# Nanobody design against a Caulobacter DUF1871 family protein

Target, a DUF1871 family protein from Caulobacter (possibly one domain of it): MNVDRKAALRRIDEIRRVLLADWDPLSVGSNPKLSDEYDFCLGKVLKAIDTGEAGRVVDLLVEMEDYLGVGPTNRESLAPVARRLLELPRT

Starting nanobody, numbered sequentially like the target: QVQLQESGGGLVQAGGSLRLSCTTSGLTSSNFRLSWFRQAPGEEREFVGAIRWRDGSTDYADSVKGRFTISRDNAKNTFYLQMNSLKTEDTAVYYCAALNRDPDDPFSAPRYWGQGTQVTVSS

Backbone model:
Amino acid sequence: MNVDRKAALRRIDEIRRVLLADWDPLSVGSNPKLSDEYDFCLGKVLKAIDTGEAGRVVDLLVEMEDYLGVGPTNRESLAPVARRLLELPRT
Amino acid sequence: QVQLQESGGGLVQAGGSLRLSCTTSGLTSSNFRLSWFRQAPGEEREFVGAIRWRDGSTDYADSVKGRFTISRDNAKNTFYLQMNSLKTEDTAVYYCAALNRDPDDPFSAPRYWGQGTQVTVSS
């Protein structure tokens, strides 16, 4: 595995950890057998983080909560999650 | 095209049993997990249990452990949720969902939902 691929996988693992710990709308984050429940959105989250715009990250999380059948969504509750994601290292 | 279809919902008295089915089509990967979720009126969707296709391992929410069992019939592409000792609190729409992971591509893990089947437990 080359260095660039290793760095990409590390970013994905860090995003997954934040989603399970700080977002977790399905309440599955404490179960290690279910640690991939949010993997369906990792690529979209990565793209949103790379814009650097918190509003884009919040918009995506709202969309994902609608997709997951949870809600109604409180956008103010998602701001800390977006901040945590944007604080992750880009490399 | 992946499709999931639940069936077997209905009205049952508390203490009774019911078996739900989830028939799958279009799942071509051997690396997926099938999960059951439920949603009661006015509540958020919650996890019920899951089975990993590859090794058949299962996991359950604490509220259903010992009462619900997930199984599979690979020849029929069908998964089951056997619900025993039902309580009025189990009343909900039950959904099956599949997460189809690609271990070689961290961006490719599509998730699919069925349309849901109603379970009503009367006292």

All structures and outcomes described here were predicted by a model, and none was measured in an experiment.

## Trial 1: F107I/P110K/R111H

The CDR3 mutations F107I/P110K/R111H greatly improved predicted binding and were carried forward. Arg111 had formed a salt bridge with target Glu37. His111 gave that up, stayed against target Phe40, and added packing and a hydrogen bond with target Tyr67. Ile107 still met target Ile12 and Gly43 but no longer Leu46, while residue 110 only grazed Phe40 before and after.

In the binder's framework, Arg45 and Trp113 gained hydrogen bonds to the target backbone at Gly69 and Tyr67, and Ser35 lost its bond to Glu37. A closer fit around Tyr67 may explain the gain, though no single mutation can be credited.

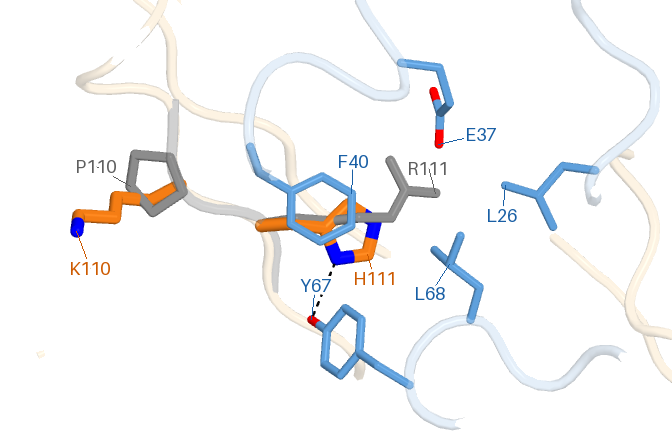
R111H and P110K near target Glu37, Phe40 and Tyr67, with old side chains in gray, new ones in orange and target residues in blue. Only one of the repeated predictions is pictured each time, with dashes for its possible hydrogen bonds; the text follows the consensus of the predictions, so the two can differ.

## Trial 2: D59Y/I107V/A109T

With D59Y/I107V/A109T, computed binding went down sharply, and the variant was dropped. In CDR2, Asp59 had hydrogen-bonded to target Asn31 and rested against Lys33. In CDR3, Ile107 had contacted target Ile12, Gly43 and Leu46, and Ala109 had lain against target Asp39. The variant could not be placed reliably on the target, leaving the cause unclear.

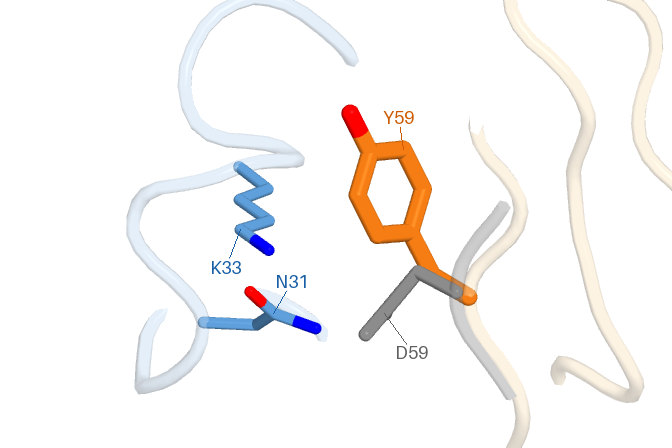
D59Y beside target Asn31 and Lys33.

## Trial 3: R33D/D105N/P106K

R33D/D105N/P106K scored far below the best design so far and was discarded. Arg33 in CDR1 had formed salt bridges with target Asp36 and Glu37, which an aspartate would probably repel. In CDR3, Pro106 had sat against target Leu9 and Ile12, a nonpolar patch ill suited to lysine, while Asp105 had no lasting contact. No dependable complex emerged to check either explanation.

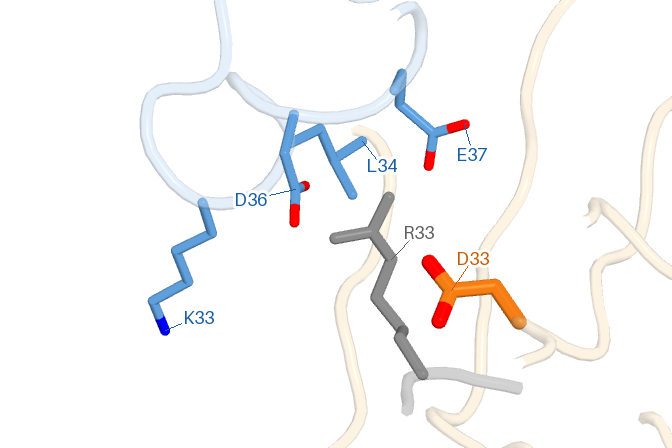
R33D with target Lys33, Leu34, Asp36 and Glu37.

## Trial 4: R33L/A109V/Y112T

Predicted binding was greatly reduced by R33L/A109V/Y112T, which was not kept. Leucine could not replace binder Arg33's salt bridges to the target's acidic pair, and Val109 may have crowded target Asp39. Tyr112 in CDR3 had only brushed target Tyr67. The variant's binding mode was uncertain, so these suggestions rest on the old contacts.

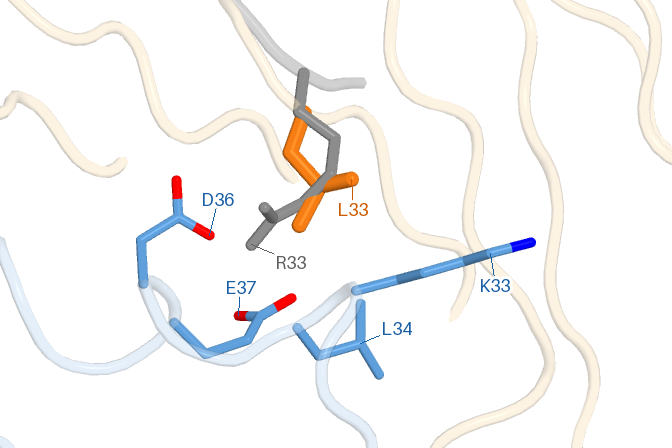
R33L near target Leu34, Asp36 and Glu37.

## Trial 5: R101L

R101L in CDR3 improved predicted binding and became part of the best design so far. Leu101 still lay against target Asp36, although arginine's salt bridge to it was gone. Binder Leu99 shifted from Asp36 to Glu37, and framework Glu44 gained a hydrogen bond to the backbone of target Gly71. Since binder Arg33 also paired with Asp36, the extra positive charge may have added little.

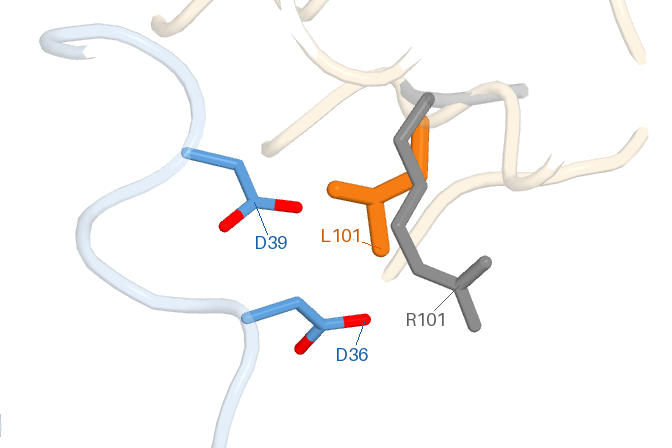
R101L beside target Asp36 and Asp39.

## Trial 6: L101F/I107F

L101F/I107F sent computed binding far down and was set aside. Phe101 hardly reached target Asp36, where leucine had packed, while Phe107 added target Leu46 to the contacts Ile107 had made. Framework Glu44 and Arg45 lost their hold on the target loop from Gly69 to Gly71. The bulkier rings may have shifted the nanobody, gaining a local contact at a cost elsewhere.

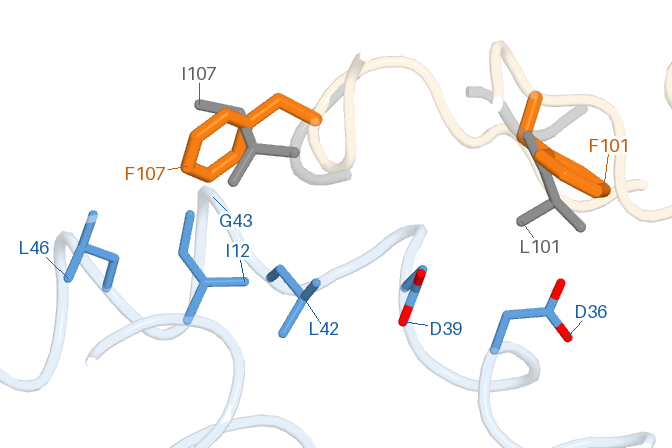
I107F and L101F with target Ile12, Asp36, Leu42, Gly43 and Leu46.

## Trial 7: D59I/H111W

The pair D59I/H111W scored far below the best design so far, which stayed unchanged. Isoleucine could not supply binder Asp59's hydrogen bond to target Asn31, and tryptophan may have been too large for His111's place against target Phe40 and Tyr67. The model found no convincing arrangement, and the two effects could not be separated.

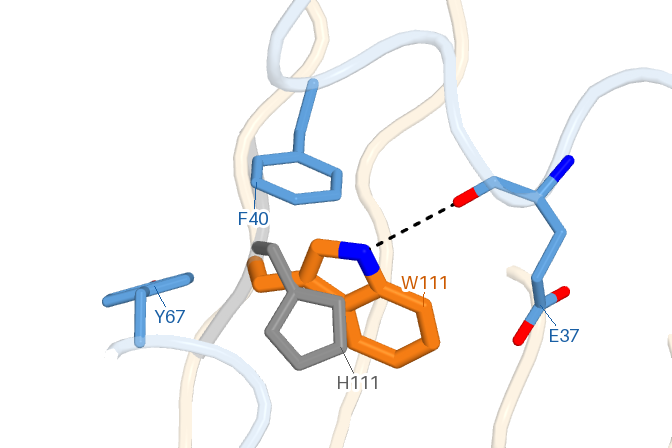
H111W near target Glu37, Phe40 and Tyr67.

## Trial 8: R33V/A109W/K110E

Computed binding went down steeply with R33V/A109W/K110E, and none of the three was retained. Val33 removed the charge facing target Asp36 and Glu37, Trp109 put a large ring where alanine had met target Asp39, and Glu110 brought a negative charge near this acidic stretch. Any of these could have contributed, but the new contacts could not be predicted reliably.

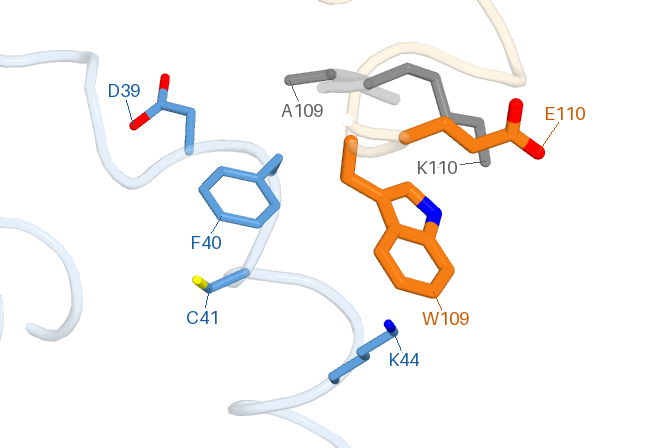
A109W and K110E laid onto the earlier design's pose, with target Asp39, Phe40, Cys41 and Lys44.

## Trial 9: H111K

On its own, H111K reduced predicted binding, so histidine stayed. Lys111 kept the contact with target Phe40 and the backbone hydrogen bond to Tyr67, reached Leu68, and formed a salt bridge with Glu37. It lost histidine's packing and additional hydrogen bond with Tyr67. This suggests that fitting the target's aromatic residues mattered more here than pairing charges.

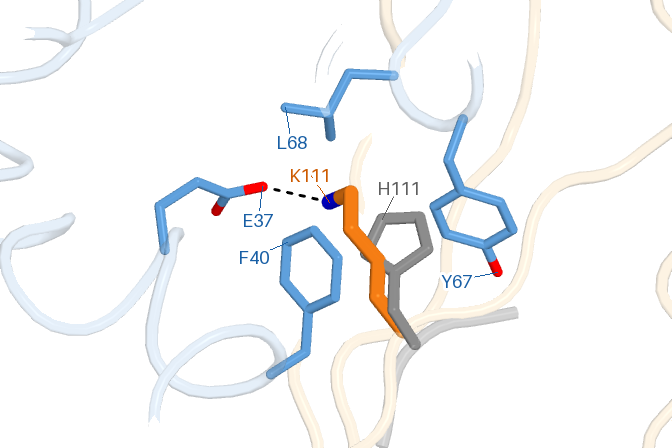
H111K among target Glu37, Phe40, Tyr67 and Leu68.

## Trial 10: D104N/Y112R

D104N/Y112R, both in CDR3, greatly reduced predicted binding and was dropped. Asp104 had bonded to target Arg5 through its backbone, as asparagine also could, and Tyr112 had made only glancing contact with target Tyr67. These contacts do not explain why the variant lacked a well-defined position on the target.

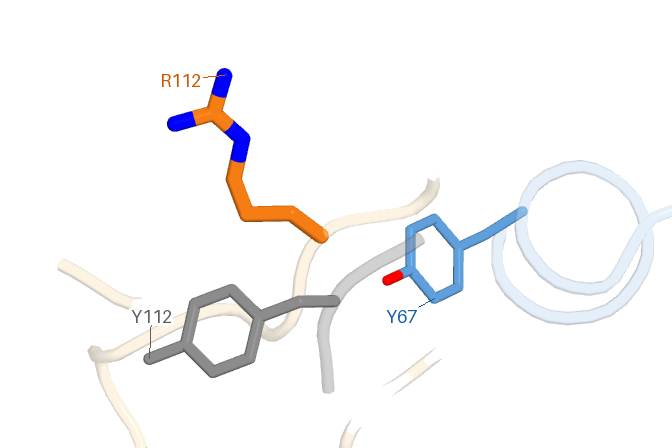
Y112R overlaid on the earlier design's pose, beside target Tyr67.

## Trial 11: S29D/I107F/H111R

S29D/I107F/H111R scored far below the best design so far and was not adopted. Residue 29 in CDR1 had no persistent contact in either form. Phe107 exchanged target Leu42 for Leu46, and Arg111 regained the salt bridge to target Glu37 but lost a hydrogen bond to Tyr67. Binder Glu44 also lost its bond to target Gly71. The result was consistent with trial 1, without isolating either reversion.

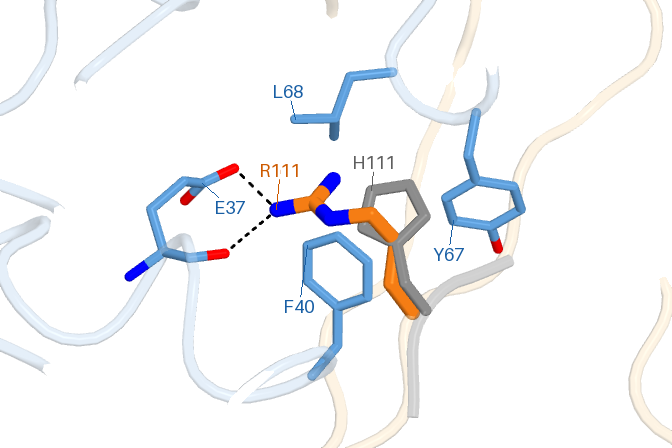
H111R with target Glu37, Phe40, Tyr67 and Leu68.

## Trial 12: R33Y/A109K

After R33Y/A109K, computed binding went far down, and the variant was rejected. Tyr33 could not reproduce arginine's salt bridges to target Asp36 and Glu37. Lys109 might have paired with target Asp39, but may have been too long for alanine's site. No trustworthy placement was obtained to show which mattered.

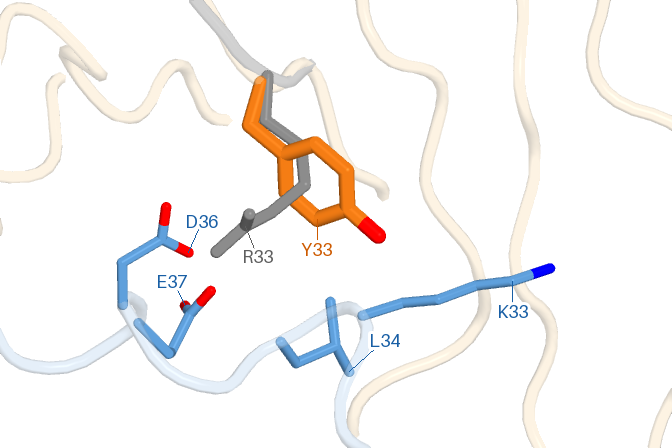
R33Y placed on the earlier design's pose, near target Lys33, Leu34, Asp36 and Glu37.

## Trial 13: L101Y/Y112L

Predicted binding was reduced with L101Y/Y112L, so neither mutation was kept. Tyr101 only skimmed target Asp36, as phenylalanine had, and residue 112 remained marginal to target Tyr67. Binder Leu99 moved from target Glu37 back to Asp36, and binder Arg33 lost its hydrogen bond to the backbone of target Lys33. A ring may fit position 101 less well than leucine, though neither ring was tested alone.

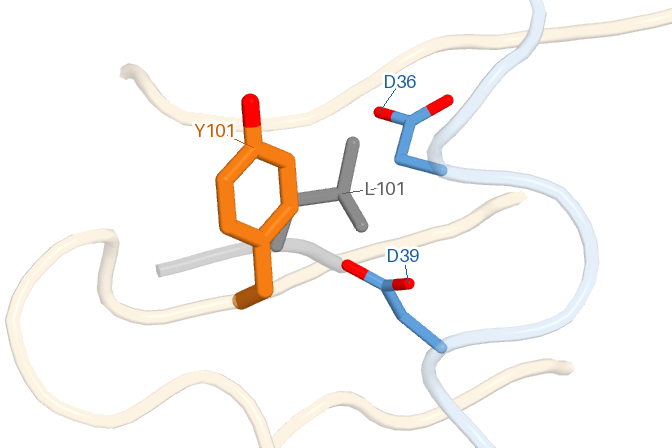
L101Y beside target Asp36 and Asp39.

## Trial 14: R52N/D59P

Computed binding went up with the CDR2 pair R52N/D59P, and both were carried forward. Asn52 replaced a salt bridge to target Asp36 with a hydrogen bond to the backbone of target Lys33. Pro59 gave up the hydrogen bond to target Asn31 and lay against Leu34 as well as Lys33, which binder Ser57 now also touched. Together, the mutations may have seated CDR2 more closely on this loop. Losing the Asn31 bond was therefore unlikely to be the whole explanation for trials 2 and 7.

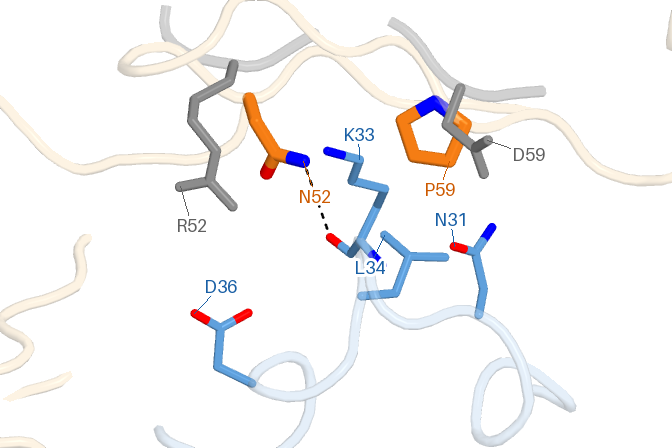
D59P and R52N with target Asn31, Lys33, Leu34 and Asp36.

## Trial 15: S57A

S57A in CDR2 left predicted binding essentially unchanged, and serine was retained. Ala57 rested against target Lys33 as serine had, although binder Pro59 lost its contact with that residue. The hydroxyl appeared to contribute little.

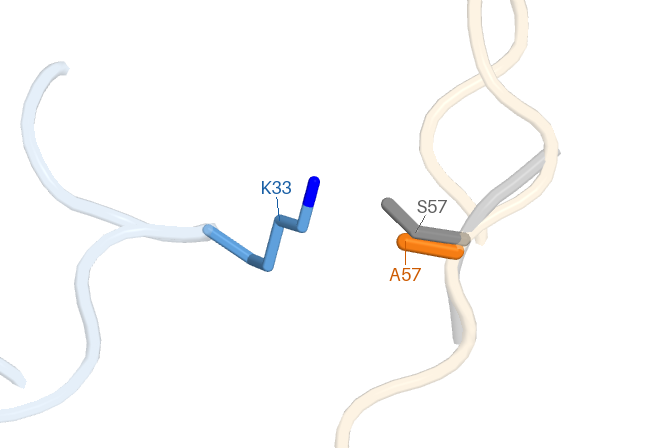
S57A beside target Lys33.

## Trial 16: R33F/P106F

R33F/P106F scored far below the best design so far and was discarded. Phe33 lacked the charge to pair with target Asp36 and Glu37. Phe106 was nonpolar like target Leu9 and Ile12, but replacing the compact, rigid proline may have disturbed CDR3. The modelled complex was too uncertain to distinguish these possibilities.

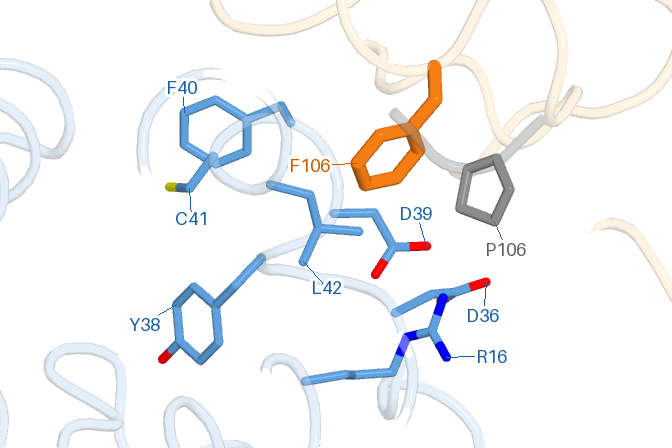
P106F laid onto the earlier design's pose, near target Arg16, Tyr38, Asp39 and Leu42.

## Final design: R52N/D59P/R101L/F107I/P110K/R111H

The best design overall combined the mutations of trials 1, 5 and 14. Its predicted binding was greatly improved over the start, and its interface was modelled with confidence.

Final sequence: QVQLQESGGGLVQAGGSLRLSCTTSGLTSSNFRLSWFRQAPGEEREFVGAINWRDGSTPYADSVKGRFTISRDNAKNTFYLQMNSLKTEDTAVYYCAALNLDPDDPISAKHYWGQGTQVTVSS

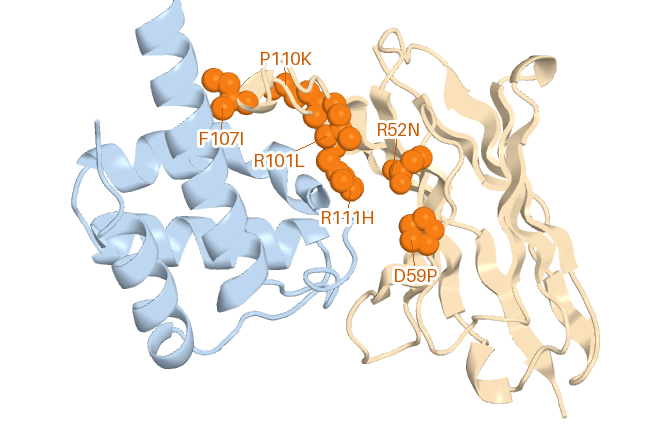
The final complex, with the target in pale blue, the binder in pale orange and side chains that differ from the start as orange spheres.

## What the predictions favored

At target Asp36 and Glu37, the predictions favored keeping binder Arg33. Every variant that replaced it scored far lower, although each carried other mutations. More salt bridges were not automatically useful: in single mutations, leucine scored above arginine at binder position 101, against Asp36, and histidine above lysine at 111, against target Phe40 and Tyr67.

Along the target's helices, the favored CDR3 had compact nonpolar residues: Pro106 on Leu9 and Ile12, Ile107 on Ile12, Leu42 and Gly43, and Ala109 on Asp39 and Phe40. The target's Lys33–Leu34 loop suited binder Asn52 and Pro59 together, with serine or alanine at 57 and a salt bridge from Asp55. Framework Phe37, Phe47 and Trp113 covered hydrophobic target residues, and Glu44 and Arg45 held the target's Gly69–Gly71 loop, but these positions were never varied.

The predictions argued against lysine at binder position 111 and, on evidence from combined mutations only, against aromatic rings at 101 or 107, anything larger than alanine at 109, arginine or tryptophan at 111, replacing Arg33 or Pro106, and the pair D104N/Y112R.